Antibody Fv candidates against a BLUF domain-containing protein from Sphingomonas

The surface covered by this binder is a patch where exposed strands meet a helix. The strands offer greasy side chains and open backbone, the helix is lined with small and greasy residues, and arginines ring much of the patch. The target is a BLUF domain-containing protein from unclassified Sphingomonas, and the binder is an antibody Fv, a paired VH and VL. Structures and binding outcomes alike were computed; nothing here was measured.

Target sequence: MRQLLYVSSSTPSVVIDVPRIVAQSRQNNALDGVTGLLWSDGKRFLQVLEGPADSVSATFARIRRDPRHRAIVILHDREIETRQFGSWTMAQRGAGDSGDAFDAQMRRLLDNASDSVRGSFLGLIAARA
Starting design, VH and VL: VH: EVQLVESGGDLVKPGGSLKLSCAASGFNFEYYYMSWVRQTPDKRLEWVATINPDDDDKYYPDSVKGRFTISRDNAKNTLYLQMSSLKSEDSAMYYCARMDLQHSLALKYWGQGTLVTVSA VL: DIVMTQSPSSLTVTAGEKVTMSCTSSQSLDDDDNGDSPVTWYQQKPGQPPKVLIYWIDYRFSGVPDRFTGSGSGTDFTLTISSVQAEDLAVYYCQNIENLRLTFGGGTKLELK

Co-folded model of the target and the binder:
Amino acid sequence: MRQLLYVSSSTPSVVIDVPRIVAQSRQNNALDGVTGLLWSDGKRFLQVLEGPADSVSATFARIRRDPRHRAIVILHDREIETRQFGSWTMAQRGAGDSGDAFDAQMRRLLDNASDSVRGSFLGLIAARA
Amino acid sequence: EVQLVESGGDLVKPGGSLKLSCAASGFNFEYYYMSWVRQTPDKRLEWVATINPDDDDKYYPDSVKGRFTISRDNAKNTLYLQMSSLKSEDSAMYYCARMDLQHSLALKYWGQGTLVTVSA
Amino acid sequence: DIVMTQSPSSLTVTAGEKVTMSCTSSQSLDDDDNGDSPVTWYQQKPGQPPKVLIYWIDYRFSGVPDRFTGSGSGTDFTLTISSVQAEDLAVYYCQNIENLRLTFGGGTKLELK
């Protein structure tokens, strides 16, 4: 199956509705057999998608047409033998004690990811710090 | 705070080999894509190699593919470029650079370079 | 691979003048089949490594003066300096990245009279 990792910019004129993004993505990805992780800080998206090649291609085509994404750069597009994610999720920082809780959530979500996928997510998150 | 320091540039004969090093400090080296870029005497910039954070994906232009190997040691915060079968057109200042995911993989930080001269 | 061609190879201008330099790619950089291919602009002053000015066509890096503006689409991209200052004496390079492969333009040297 195929794994696609990309980074993009959010479009400045488009409001990002995190709960709506999560609901739409879960529904579409569950039907297509796509798993992975989406991270956003309101300015950037980093996403890994994995699943059957046709499903990943269809999902990425929708992303490229989505007005919420601009400046899409593919970091890798490779064949994998086994999934690294059990479902599709979006990671976001919570309020309150969010720093330590967010770090714990990210480690858990990336637990079975390859070092390159994990490093890309942690590197982008560290650049925001 | 971010620092990249290249070393290992030397005068070598055609067909020779050389290994460049880049010592990184001031950031979590293991999280970043890294590149080597060279500048030839005519001031042209040429990309030489890119490596992902965990040393499993490596990218090269055709001009150096098969002759150069990029590698990294994340425990030592060091990037390497192993060069073999060197040619006169490989003479250049070799820069180590950090790619910045936040800025569409722009080369945000560069070292000062290390000079490689290939001459008979 | 994509070829980036810069013109002119050099410019000589008076301080305060507007300068435009171009970068042309061998293929459209807006191709949906391969993702977007960003264009980045670098400034290199004598004796220094290159320094990033503009990423993804028109986004200015923090600390870069407002007189620097990037623009373009398709195959044609420009860097504009609205009022050249003495410290802008440098060589300017455009750069594309696609599939983790980097391609630089040949450079445009900016000189002052």

Binder residues carry the prefix H: or L:, and residues without a prefix belong to the target. Numbering runs sequentially along each chain, not by an antibody scheme.

In the starting model, the heavy chain sat over the helix. H:Tyr31 packed on Leu122, Gly123 and Ala126, H:Asp56 and H:Asp57 formed salt bridges with Arg78, and H:Leu101 and H:Leu105 covered Leu75. The light chain lay along the strand from Arg70 to Val73, with L:Asp58 paired to Arg70 and L:Trp56 resting on Arg70 and Ala71.

The first candidate put methionine in place of L:Asp36, in CDR-L1. Predicted affinity decreased, and the starting design remained the running best. The aspartate had hydrogen-bonded to the backbone of Ile72 through both its side chain and its own backbone, while also packing on that residue. The model could not place the methionine reliably. A likely reason is that methionine's side chain is nonpolar and could not replace the aspartate's polar contact.

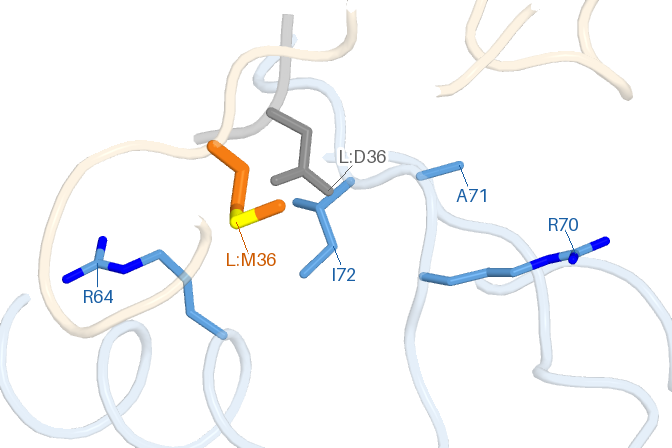
Methionine in place of L:Asp36 (old side chain gray, new one orange), with the target's Arg64, Arg70, Ala71 and Ile72 in blue. Each close-up shows one of several predicted models, with close polar atoms joined by dashes; the text counts only contacts that most of the models share.

Next came glutamine in place of H:Pro53, in CDR-H2. Predicted affinity increased by a large margin, and this became the running best. The proline had made only slight contact with Ser120. The glutamine packed on Ser116 and Gly119 and hydrogen-bonded to Ser120. As this was a lone swap, the gain belongs to it, probably because glutamine brought a longer, polar side chain to a helix face that displays serines.

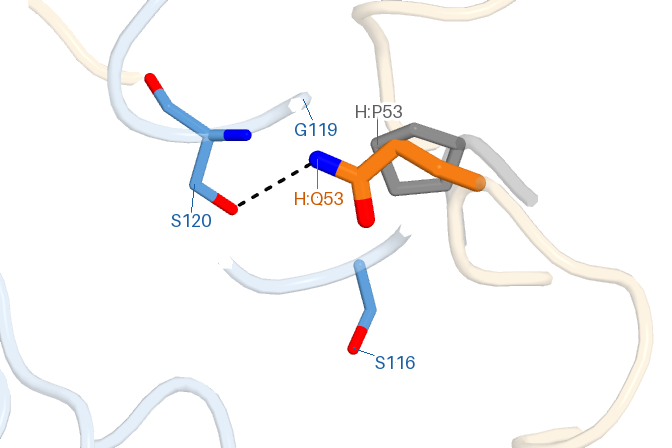
Glutamine in place of H:Pro53, with the target's Ser116, Gly119 and Ser120.

Another candidate carried histidine in place of L:Asn34, in CDR-L1. It was expected to bind about as well as the running best, which was kept. The asparagine had only grazed Arg64; the histidine grazed Arg64, Phe60 and Ile74. Exchanging one set of light contacts for another may simply have mattered little.

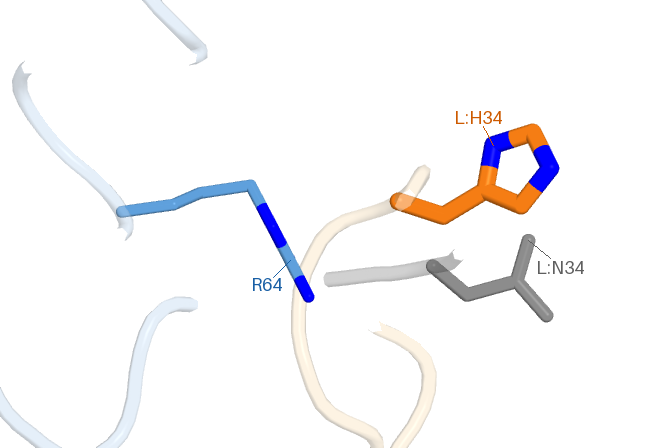
Histidine in place of L:Asn34, with the target's Arg64.

Two swaps then arrived together: arginine in place of H:Tyr31, in CDR-H1, and lysine in place of H:Gln102, in CDR-H3. The pair was expected to be a weaker binder, so the running best stood. Arginine kept the packing on Gly119, Leu122 and Gly123 but brought its positive charge close to Arg107, and that repulsion may have contributed. H:Gln102 had packed on Ala127, whereas the lysine packed on Leu124. The two effects cannot be separated.

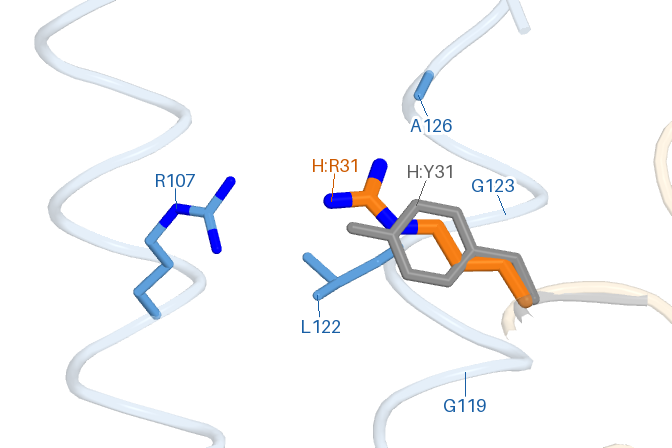
Arginine in place of H:Tyr31, with the target's Arg107, Gly119, Leu122, Gly123 and Ala126.

Position L:34 came up again, this time with aspartate in place of L:Asn34. Predicted affinity was essentially unchanged, and the running best stayed put. The aspartate lightly touched Arg64 and Ile74, where the asparagine had touched Arg64 alone. A negative charge near an arginine might look promising, but no salt bridge formed in the model, which may be why nothing was gained.

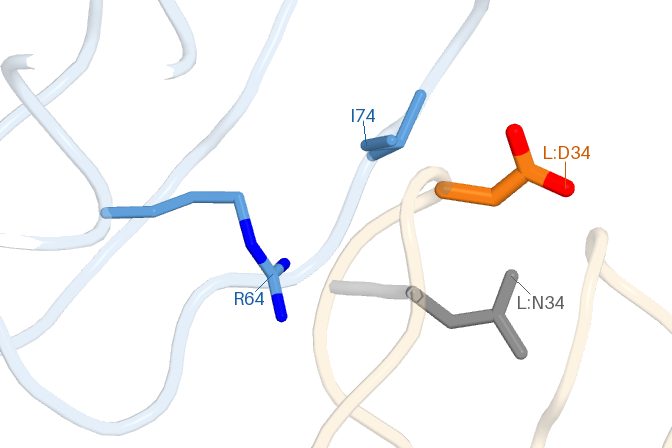
Aspartate in place of L:Asn34, with the target's Arg64 and Ile74.

The following candidate combined four swaps: phenylalanine in place of H:Leu101, tryptophan in place of L:Asp32, glutamate in place of L:Gly35 and leucine in place of L:Asp36. Predicted affinity decreased, and none was carried forward. Phenylalanine kept the leucine's packing on Leu75 and Ser120. Tryptophan only skimmed Arg64, and leucine made slight contacts with Ile72 and Val73. Glutamate packed on Ile74 but sat near Asp77, a like charge that may have cost something. With four changes at once, the blame cannot be assigned.

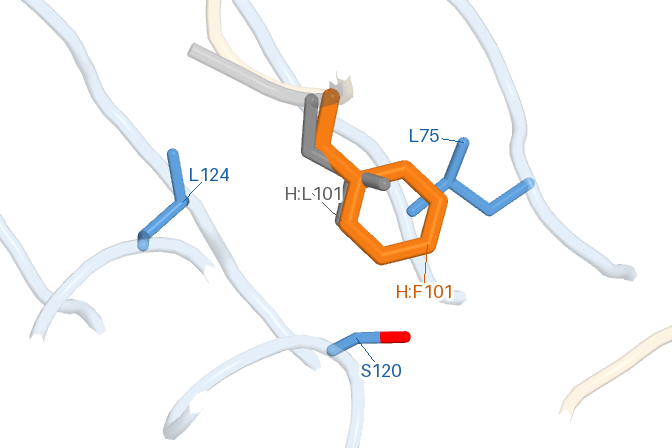
Phenylalanine in place of H:Leu101, with the target's Leu75, Ser120 and Leu124.

CDR-H1 was then changed twice over, with arginine in place of H:Tyr31 and aspartate in place of H:Tyr33. Predicted affinity fell sharply, and the running best was retained. H:Tyr31 had packed on Gly119, Leu122 and Gly123, and the side chain of H:Tyr33 had hydrogen-bonded to the backbone of Leu75. Neither replacement could be placed reliably. Exchanging two aromatic residues for charged ones probably suited this partly greasy surface poorly, though the share of each swap is unknown.

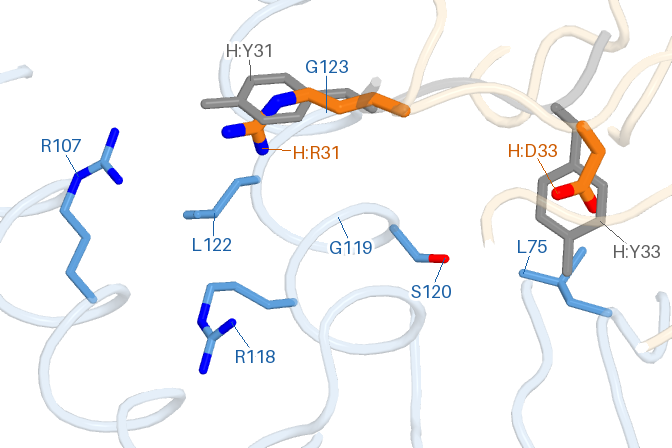
Arginine in place of H:Tyr31 and aspartate in place of H:Tyr33, with the target's Leu75, Arg107, Arg118, Gly119, Ser120, Leu122 and Gly123.

Another pair put valine in place of H:Leu101 and tyrosine in place of L:Asp33. Predicted affinity increased, and both swaps entered the running best. The leucine had packed on Leu75 and Ser120; the valine packed on Val7, Leu46 and Leu75, an entirely greasy set that may suit its nonpolar side chain. L:Tyr33 still only brushed Arg64, as the aspartate had. Elsewhere, L:Trp56 gained packing on Ser8 and Ser9. Which swap deserved the credit was left open.

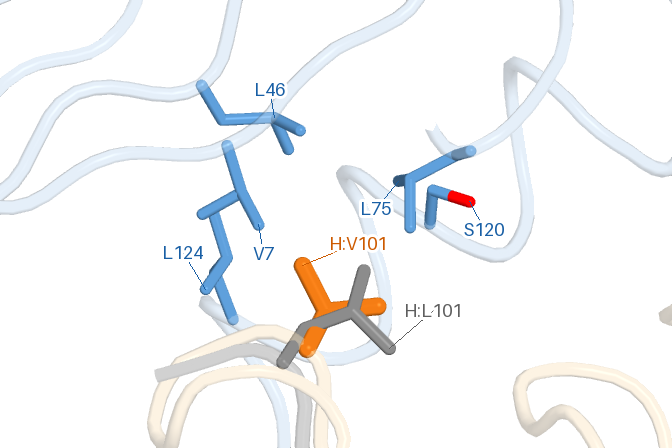
Valine in place of H:Leu101, with the target's Val7, Leu46, Leu75, Ser120 and Leu124.

A very small change followed: phenylalanine in place of H:Tyr31. It was expected to be a weaker binder, and the tyrosine stayed. Both side chains packed on Gly119, Leu122, Gly123 and Ala126, so packing does not explain the drop. Locally, only the polar hydroxyl was gone, and its loss may have mattered. In the light chain, L:Asn34 also lost a hydrogen bond to the backbone of His69.

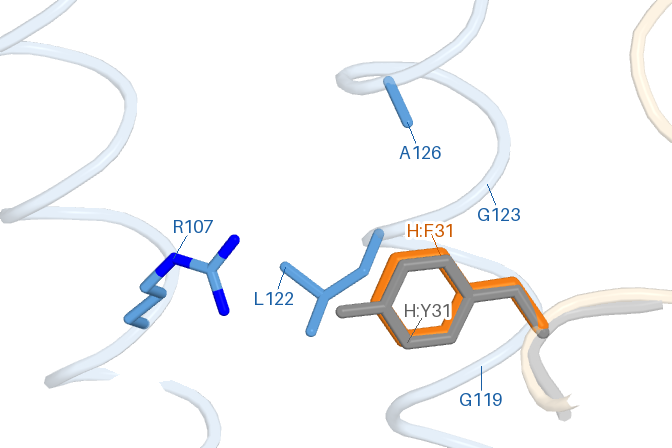
Phenylalanine in place of H:Tyr31, with the target's Arg107, Gly119, Leu122, Gly123 and Ala126.

In CDR-L2, glutamate took the place of L:Tyr59. Predicted affinity increased, and the glutamate joined the running best. The tyrosine had made only loose contact with Ser9, Ser10, Lys43 and Arg70. The glutamate formed salt bridges with Lys43 and Arg44. The swap stood alone, and the likely reason is plain: a negative side chain had met a positively charged corner.

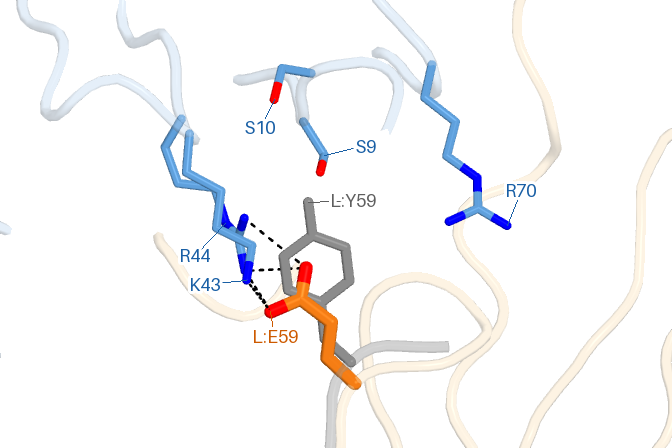
Glutamate in place of L:Tyr59, with the target's Ser9, Ser10, Lys43, Arg44 and Arg70.

Four more swaps came as a set: serine in place of H:Asp56, tyrosine in place of H:Gln102, isoleucine in place of L:Gly35 and leucine in place of L:Ile57. The set was expected to be a stronger binder and became the running best. H:Gln102 had packed on Leu124; the tyrosine packed on Trp39, Asp41, Arg44, Leu124 and Arg128 and hydrogen-bonded to Asp41, while the backbone bond to Arg44 persisted. That broader contact may have helped, given tyrosine's large aromatic ring. H:Ser56 exchanged a salt bridge with Arg78 for a hydrogen bond. L:Ile35 paired backbone to backbone with Arg70 and Ile72, and L:Leu57 touched Arg70 only lightly. No single swap can claim the gain.

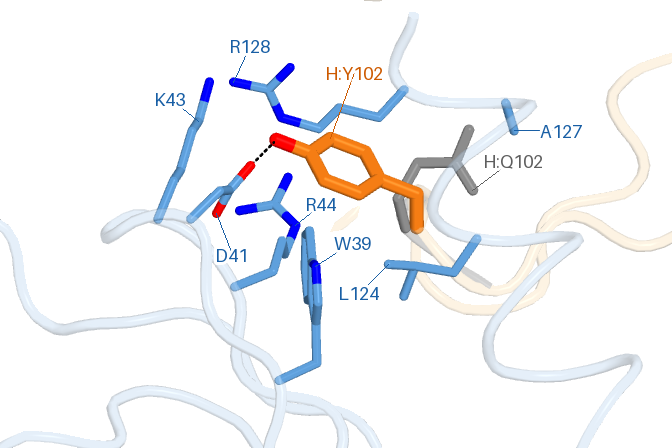
Tyrosine in place of H:Gln102, with the target's Trp39, Asp41, Lys43, Arg44, Leu124, Ala127 and Arg128.

The next candidate held histidine in place of H:Asp54, leucine in place of H:Asp100, arginine in place of L:Asn34 and valine in place of L:Pro38. Predicted affinity dropped by a large margin, and the running best was unchanged. H:Asp54 had hydrogen-bonded to the backbone of Ser116 and packed there and on Asp115; the histidine kept only the packing on Asp115. L:Arg34 packed against Arg64, placing two positive side chains together, a plausible penalty. Leucine gained packing on Ala127, and valine kept the proline's contact with Val73. The damage cannot be pinned on one swap.

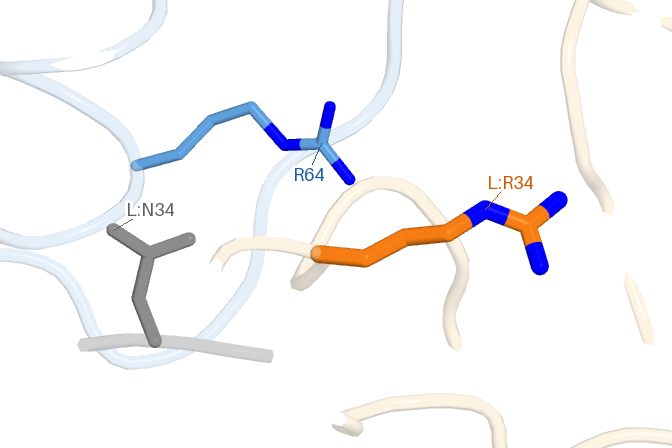
Arginine in place of L:Asn34, the old binder laid onto the new pose, with the target's Arg64.

Then asparagine replaced L:Ile35 by itself. Predicted affinity was much the same, and the isoleucine was kept. It had paired through its backbone with Arg70 and Ile72 and packed on Ala71. The asparagine instead hydrogen-bonded to the backbone of Arg64 and packed on Arg70. New polar contacts may have offset those lost.

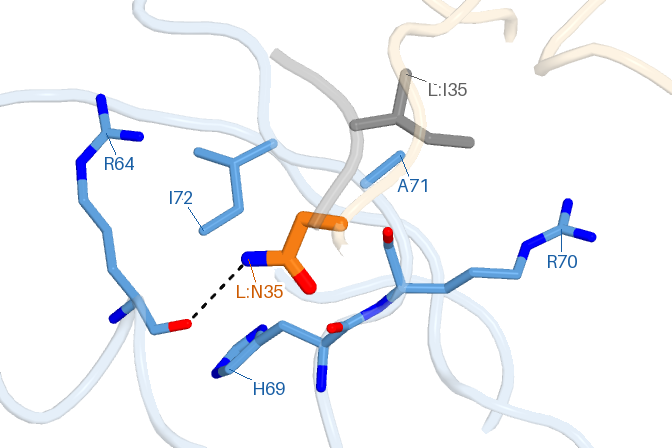
Asparagine in place of L:Ile35, with the target's Arg64, His69, Arg70, Ala71 and Ile72.

One more pair put valine in place of H:Asp57 and lysine in place of L:Tyr55. It was expected to be a weaker binder, and neither swap was adopted. H:Asp57 had held a salt bridge with Arg78, which uncharged valine could not form; it merely grazed His76 and Arg78. That loss is a reasonable suspect. L:Tyr55 had touched Arg44 lightly, and the lysine made no steady contact, so its part is unclear.

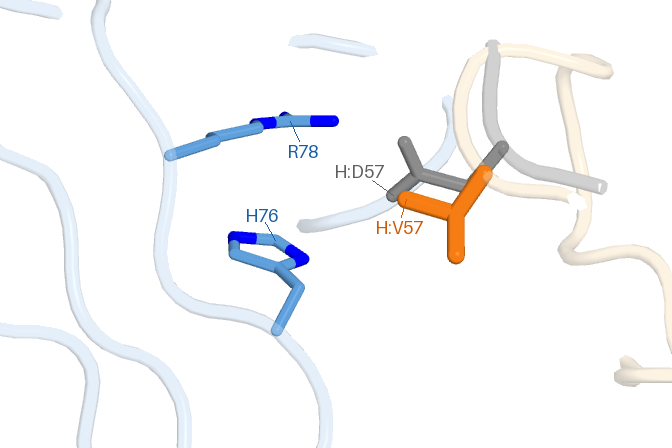
Valine in place of H:Asp57, with the target's His76 and Arg78.

The overall best was therefore the design that took in the four-swap set with H:Tyr102. Its predicted affinity was far above that of the start, and its modelled interface was well defined.

Final design, VH and VL: VH: EVQLVESGGDLVKPGGSLKLSCAASGFNFEYYYMSWVRQTPDKRLEWVATINQDDSDKYYPDSVKGRFTISRDNAKNTLYLQMSSLKSEDSAMYYCARMDVYHSLALKYWGQGTLVTVSA VL: DIVMTQSPSSLTVTAGEKVTMSCTSSQSLDDDYNIDSPVTWYQQKPGQPPKVLIYWLDERFSGVPDRFTGSGSGTDFTLTISSVQAEDLAVYYCQNIENLRLTFGGGTKLELK

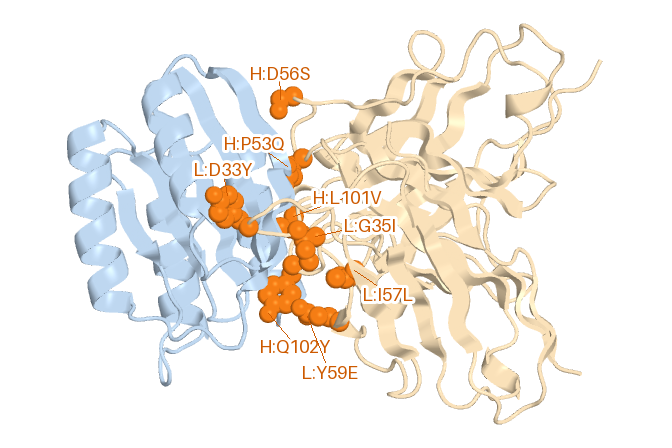
The whole final complex, target pale blue and binder pale orange, with side chains that differ from the start as orange spheres.

What does this target want from a binder? On the helix side, the predictions favor tyrosine at H:31, where phenylalanine alone did worse and arginine appeared only in losing pairs. They favor glutamine over proline at H:53, the clearest single gain. At H:57 they lean toward an acid facing Arg78, though valine was tried only alongside another swap. Valine at H:101 and tyrosine at H:102 came with gains, but always in company.

On the light chain, the predictions favor glutamate at L:59 beside Lys43 and Arg44, and aspartate rather than methionine at L:36. L:34 tolerated histidine and aspartate, and L:35 accepted isoleucine or asparagine, so neither seems to demand one particular side chain. What to avoid is added positive charge near the target's arginines: such swaps appeared only in weaker candidates, though never alone. Greasy replacements for acids that hold polar contacts also look unwise, most clearly at L:36.